Side-chain changes in a nanobody designed against FliW

A phenylalanine in a helix near the end of the target chain offers a binder both an aromatic ring and a backbone group available for hydrogen bonding. It belongs to FliW, a flagellar assembly factor from Campylobacterota, and lies in a site that mixes hydrophobic and acidic side chains. All structures and binding outcomes described here were computed, not measured.

Target sequence: MQYQVKSTILGFESVECVELNEIDELFSTLRSCDGSVSFTLVNPYALREYSFNLPIAVRVLLDINEDSKVMVYNIAVIQDPLDESCINFLAPLIFNQDNATMAQAVLDVKNHPGLGLAEPIKKFKA

Starting nanobody: QVQLQESGGGLVQAGDSLRLSCTTSGSTSGIYLMGWFRQAPGEEREFGASIVSRDFIDYADSVKGRFTISRDNAKNTVYLQMNSLKAEDTAVYYCAAGRYGLELRLSSVKYWGQGTQVTVSS

The predicted pose of the binder on its target:
């Protein structure tokens, strides 16, 4: 499914359209619509308890209300072995399925002390 | 509520194969970690296998190489393919579900199935 980018993905400001494709319960791909940029995404809810304060600016940009169908993914930097791949939990990607819009939210570290910028997947072994 | 229903247990000969199924029903939102435990008579329930995705699967040493766990999300079903069965594999097999994480531990199981008997005769 394609989404319009309403707030830039850090380091990739020219990307205005993305396509989200699920691989499995844990991984998805996010590709720019012209195919020039690709991201690997992780479903945080498969790994950990995950909650955050969505910045009001992002809620407004994506037109999110209590009935919105919202998806949350985190960008991962893939490593070998795969469980060394690192996840940025402080900059989730927010997707509103109802209007096909998405944005990257940048979370305040002070209000989210349990979230890290580069947490390896293997950390979530119970 | 989440409900887990096992099927596929039975009586087999040593060296045979058997496939267990576990179908999930109810409110399954937020349930990502699935697996199997087993309990032999007079013993404690022990871990067998768990799956989050095909890239994050865990096996107990006693079944590694003989058992294969898989899932089919379209059918809300987790499978345990048991090959080269031994008498020591005789147990009640329980489907188990946890919310998240890479390892399914006894303490992290949120939901249990009723169990299905597997008996391996020599």
């Amino acid at each position: 499914m394609q989404y319009q980018v309403k707030s830039t993905i850090l380091g990739f400001e020219s990307v205005e359209c993305v396509e989200l494709n699920e691989i499995d319960e844990l991984f998805s791909t996010l590709r720019s619509c012209d195919g020039s940029v690709s991201f690997t995404l992780v479903n945080p809810y498969a790994l950990r308890e995950y909650s955050f304060n969505l910045p009001i600016a992002v809620r407004v940009l994506l037109d999110i209300n209590e009935d919105s169908k919202v998806m949350v993914y985190n960008i991962a930097v893939i490593q070998d072995p795969l469980d060394e791949s690192c996840i940025n939990f402080l900059a989730p990607l927010i997707f509103n399925q109802d209007n096909a819009t998405m944005a990257q939210a940048v979370l305040d570290v002070k209000n989210h002390p349990g979230l890290g910028l580069a947490e390896p997947i293997k950390k979530f072994k119970a | 509520q989440v409900q887990l229903q096992e099927s596929g247990g039975g009586l087999v000969q040593a060296g045979d194969s058997l496939r267990l199924s576990c179908t999930t029903s109810g409110s399954t939102s937020g349930i990502y970690l699935m697996g199997w435990f087993r309990q032999a008579p007079g013993e404690e329930r022990e871990f067998g296998a768990s799956i989050v995705s095909r890239d994050f699967i865990d096996y107990a040493d006693s079944v590694k190489g003989r058992f294969t766990i898989s899932r089919d999300n379209a059918k809300n079903t987790v499978y345990l393919q048991m090959n080269s069965l031994k008498a020591e594999d005789t147990a009640v097999y329980y489907c188990a579900a946890g919310r998240y994480g890479l390892e399914l531990r006894l303490s992290s199981v949120k939901y249990w199935g009723q169990g299905t008997q597997v008996t391996v005769s020599s």

Residues are numbered sequentially along each chain, without an antibody numbering scheme. In the starting model, the nanobody's CDR3 ran along target residues A46 to E49 and reached that phenylalanine, F124. CDR2 met a hydrophobic patch around target L26, F27 and L82, while framework residues R71 and N73 engaged target E25. Each variant was made from the best design so far, called the reference, and compared with it. All changes were in the nanobody.

The first variant combined S53H and Y100Q. In CDR2, S53 had rested against target D24, and in CDR3, Y100 had lain across target A46, L47, R48 and E49. The variant was predicted to bind far worse. It had no reliable docked arrangement, so its contacts could not be read. Crowding by histidine or loss of the aromatic ring could have been responsible.

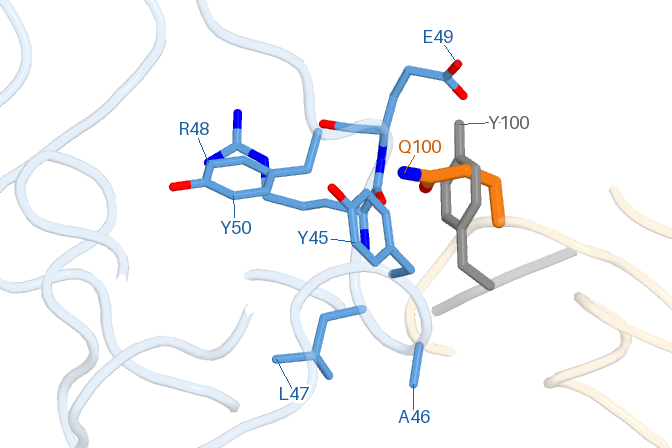
Y100Q overlaid on the reference pose near target A46 to E49, with the old side chain gray, the new one orange and target residues blue. Only one of the repeated predictions is pictured each time, with dashes for its possible hydrogen bonds; the discussion ignores those that don't recur across predictions.

G101P altered a CDR3 glycine whose backbone was hydrogen-bonded to the backbone of target A46. The result was a large predicted loss, with no dependable model of the complex. Glycine needs little room and can adopt backbone angles that other residues resist, so the rigid proline ring probably did not fit this part of the loop.

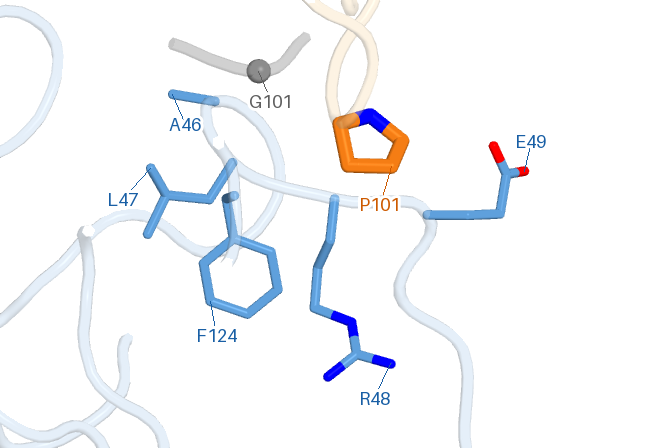
G101P overlaid on the reference pose, with target A46, L47 and F124.

F56Y was paired with R105G. F56 in CDR2 had nestled among target L26, F27, L82, D83 and I121, while R105 in CDR3 had touched target A126 and hydrogen-bonded to its backbone. The calculation strongly disfavored the pair and left its placement uncertain. The effect of the added hydroxyl could not be separated from that of a more flexible CDR3.

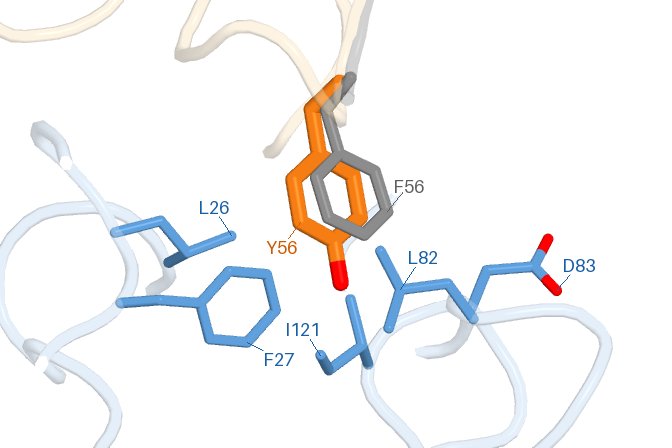
F56Y overlaid on the reference pose, with target L26, F27, L82, D83 and I121.

Y100R and E103G replaced the tyrosine covering target A46 to E49 and a CDR3 glutamate that leaned on target K125. Predicted affinity was much lower, and no trustworthy pose emerged. Arginine might seem a natural partner for target E49, but it lacks the broad ring of tyrosine, and the second glycine may have loosened the loop.

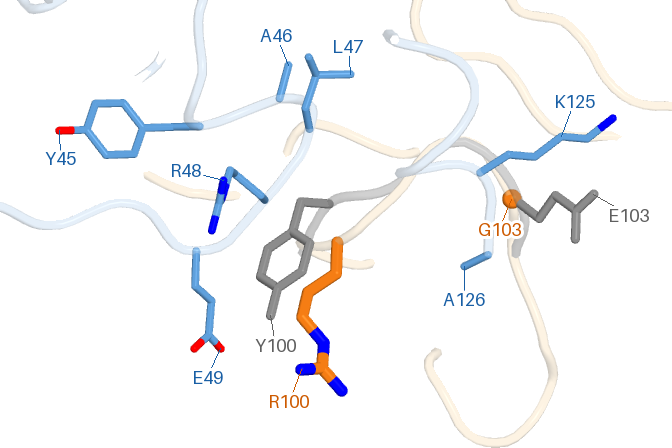
Y100R and E103G, with target A46 to E49, K125 and A126.

Y100G, made alone, removed the side chain lying over target A46 to E49. This was predicted to be very harmful, and the nanobody could not be placed with confidence. With no accompanying change, the loss pointed to Y100 itself, which probably buried this stretch of the target and helped hold CDR3 in shape.

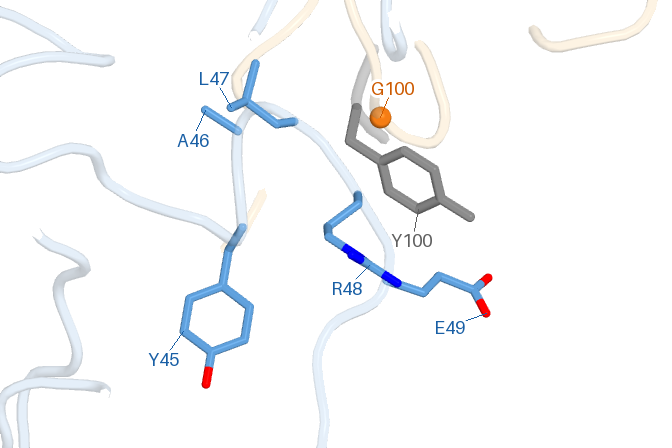
Y100G, with target Y45, A46, L47, R48 and E49.

Another variant carried F56M and G101V, changing the ring in the hydrophobic patch around target L26 and L82 and the glycine bonded to target A46. It was predicted to bind much worse and yielded no convincing complex. Methionine is hydrophobic but lacks a flat face, and valine adds branched bulk beside the backbone. Either could have disturbed the fit.

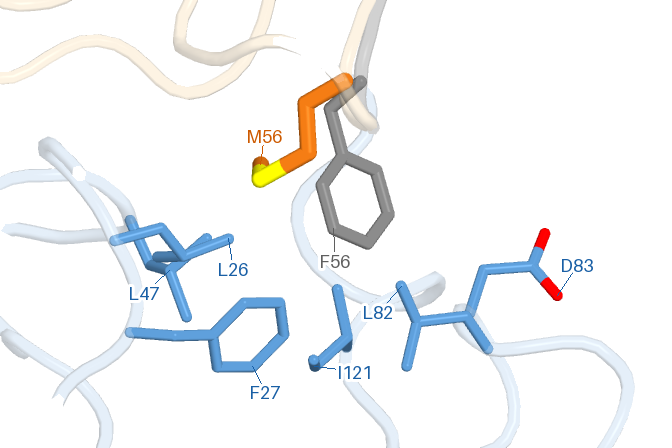
F56M overlaid on the reference pose, with target L26, F27, L82 and I121.

R105N shortened the side chain that had reached target A126 and its backbone. The change was predicted to be harmless, ranking about level with the reference, and it was not kept. N105 made no lasting contact with the target, which suggested that the arginine's contacts at the end of the target chain contributed little.

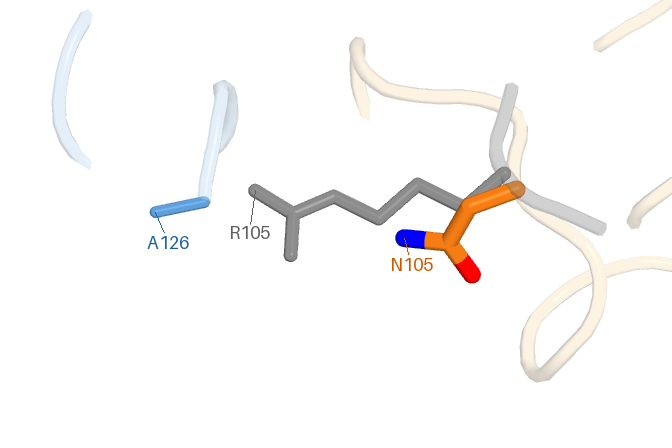
R105N, with target A126.

F56Y was next combined with E103V. The phenylalanine had sat among target L26, F27, L82, D83 and I121, and the glutamate against target K125. This variant was predicted to bind better and became the reference. Y56 still met target L26, L82 and I121, now reached K125, and formed a hydrogen bond to D83. V103 stayed against K125, while R105 drew away from A126. A ring tipped with a hydroxyl plausibly suits a hydrophobic patch with an acid at its rim, although the gain could not be assigned to either change alone. Since tyrosine could evidently be accommodated here, R105G became the likelier suspect in the earlier pairing.

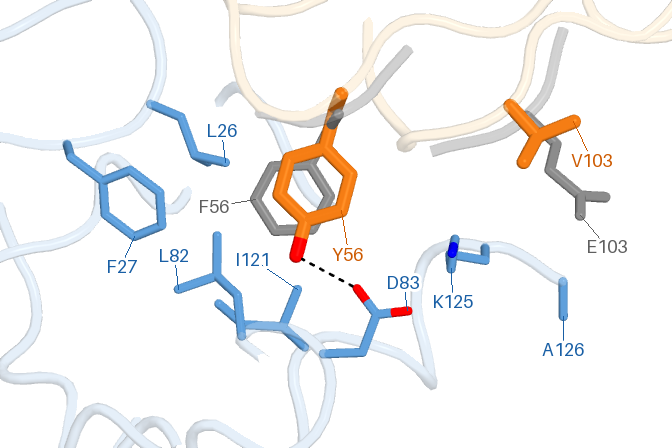
F56Y and E103V, with target L26, L82, D83, I121 and K125.

Y100F and R105Q were then introduced together. Y100 had covered target A46 to E49, and R105 by now only grazed target K125 and A126. A large predicted loss followed, without a reliable pose. Because asparagine had been tolerated at position 105, the missing tyrosine hydroxyl seemed the more probable cause, though this was not tested separately.

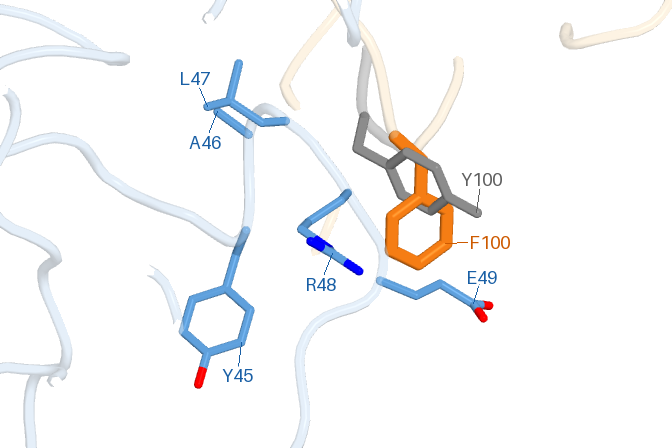
Y100F overlaid on the reference pose, with target A46 to E49.

G101F and L102T changed neighbors in CDR3. G101 had bonded to the backbone of target A46, while L102 had lain against target L47, F124 and K125 and shared a backbone hydrogen bond with F124. The pair was heavily disfavored by the calculation, and its position on the target was unresolved. Phenylalanine may have been too bulky, and the shorter, polar threonine would be expected to cover the hydrophobic surface less well.

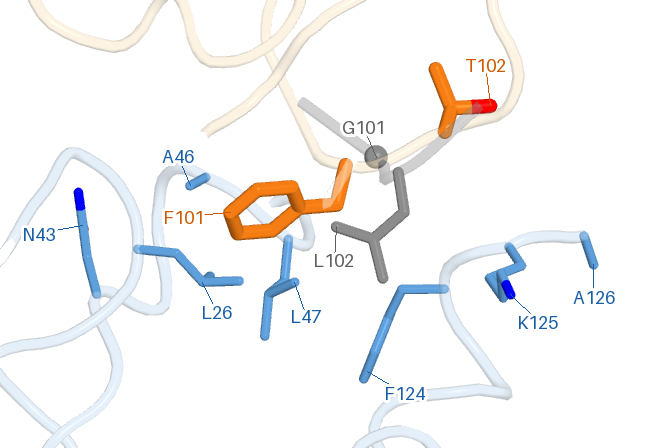
G101F and L102T overlaid on the reference pose, with target A46, L47, F124 and K125.

D55Y replaced a CDR2 aspartate that touched target L82 and sat close to the like charge of target D24. Predicted affinity was higher, and the change was carried forward. Y55 lay against both F27 and L82 of the target. Nearby, S53 traded its simple contact with target D24 for a hydrogen bond and met target L26, and the backbone of R54 also bonded to D24. Relieving the repulsion while adding a ring probably let CDR2 settle more snugly.

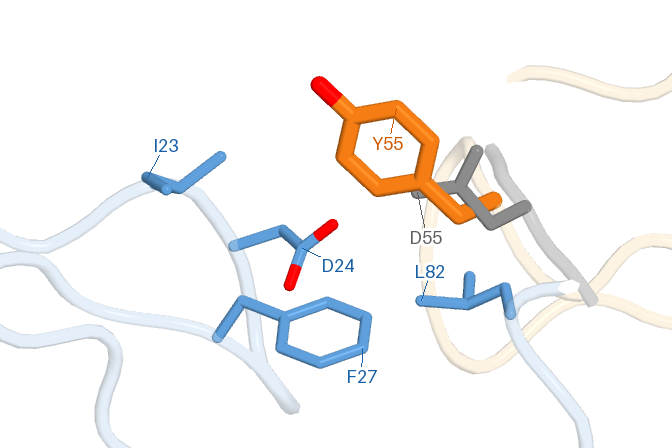
D55Y, with target I23, D24, F27 and L82.

Y55F came with I57A. The tyrosine had rested on target F27 and L82, whereas I57, also in CDR2, had no persistent contact with the target. The outcome was a predicted gain, and this variant became the reference. F55 kept the same partners, and A57 remained out of contact, so the contacts did not explain the improvement. The hydroxyl appeared dispensable at position 55, but either change could have supplied the benefit.

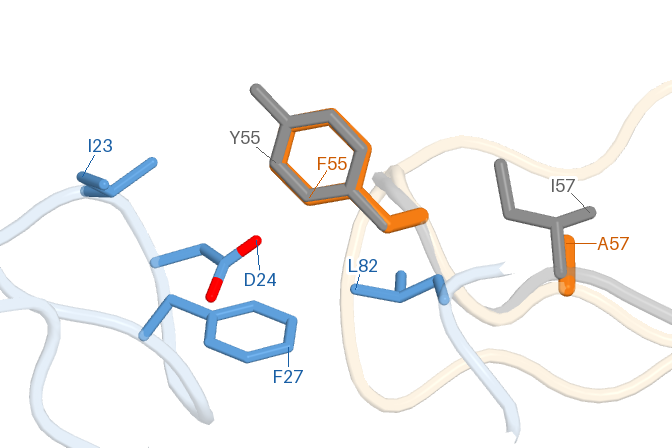
Y55F and I57A, with target D24, F27 and L82.

Y32R and R54T involved CDR1 and CDR2. Y32 had lain against target E25, Y45 and A46, and R54 had bonded to target D24 through its own backbone. Together the changes were predicted to be very harmful. R32 formed a salt bridge with E25 and still touched A46, but no longer Y45. T54 preserved the backbone bond, and Y56 gained contact with target D83. However, R71 no longer rested on E25, and R99 in CDR3 lost its salt bridge to target E49. The new charge pair may have come at the expense of existing interactions, though R54T could also have contributed.

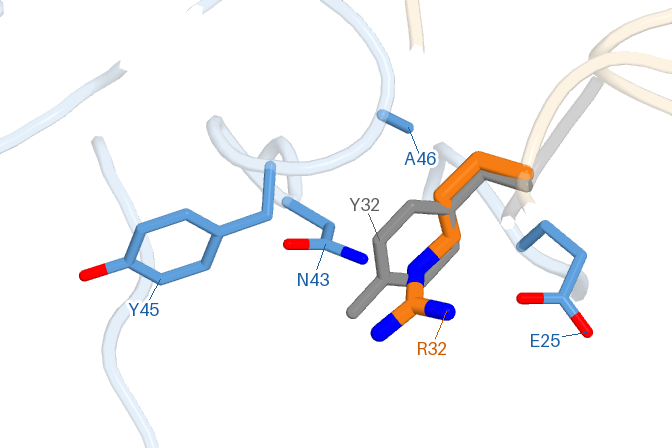
Y32R, with target E25, N43, Y45 and A46.

G101V was made by itself, at the glycine bonded to the backbone of target A46. The variant was predicted to bind far worse and had no credible pose. Every variant with proline, valine or phenylalanine here had now fared badly, consistent with a need for glycine's small size or backbone freedom.

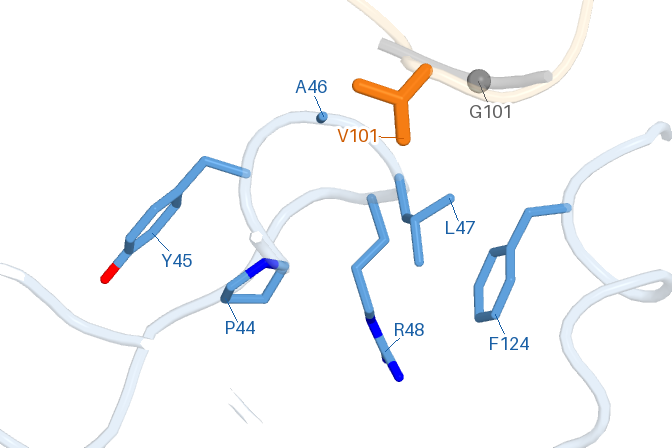
G101V overlaid on the reference pose, with target A46, L47 and F124.

S53N and Y100W enlarged two residues. S53 had hydrogen-bonded to target D24 and touched L26, while Y100 had covered target A46 to E49 and, in this reference, hydrogen-bonded to E49. Predicted affinity was far lower, with no well-defined complex. Tryptophan is aromatic but cannot reproduce the tyrosine hydroxyl, and asparagine may have crowded CDR2. Their effects could not be separated.

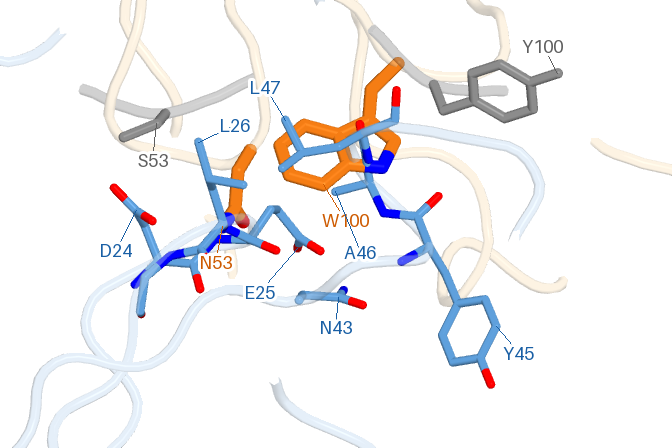
S53N and Y100W overlaid on the reference pose, with target D24, L26, A46 and L47.

The best design overall was the variant that introduced Y55F and I57A. Relative to the start it carried D55F, F56Y, I57A and E103V. It was predicted to bind far better than the starting nanobody, and its interface was modelled with confidence.

Final nanobody: QVQLQESGGGLVQAGDSLRLSCTTSGSTSGIYLMGWFRQAPGEEREFGASIVSRFYADYADSVKGRFTISRDNAKNTVYLQMNSLKAEDTAVYYCAAGRYGLVLRLSSVKYWGQGTQVTVSS

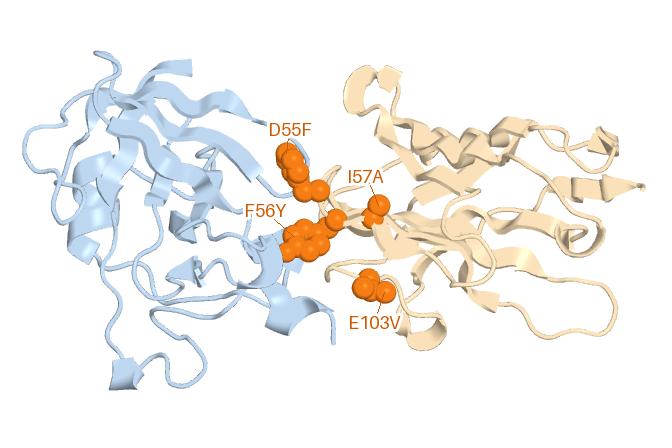
The final complex, with the target pale blue, the nanobody pale orange and side chains that differ from the start as orange spheres.

The predictions favored a binder that preserved the core of CDR3: tyrosine at position 100 over target A46 to E49, and glycine at 101 against the backbone of A46. The best design also retained leucine at 102 against target L47 and F124, tyrosine at 32 beside target Y45, and a small serine at 53 bonded to target D24, although these positions were only changed in pairs. Its R99 paired with target E49, and R71 and N73 met target E25.

In CDR2, the calculation favored an uncharged aromatic ring at 55 against target F27 and L82. Tyrosine at 56, arriving with valine at 103, suited the hydrophobic patch and reached target D83. Position 105 tolerated asparagine, though variants with glycine or glutamine there fared poorly. The predictions argued against an acid next to target D24, a side chain at 101, any of the tested replacements for Y100, and trading established contacts for a new salt bridge.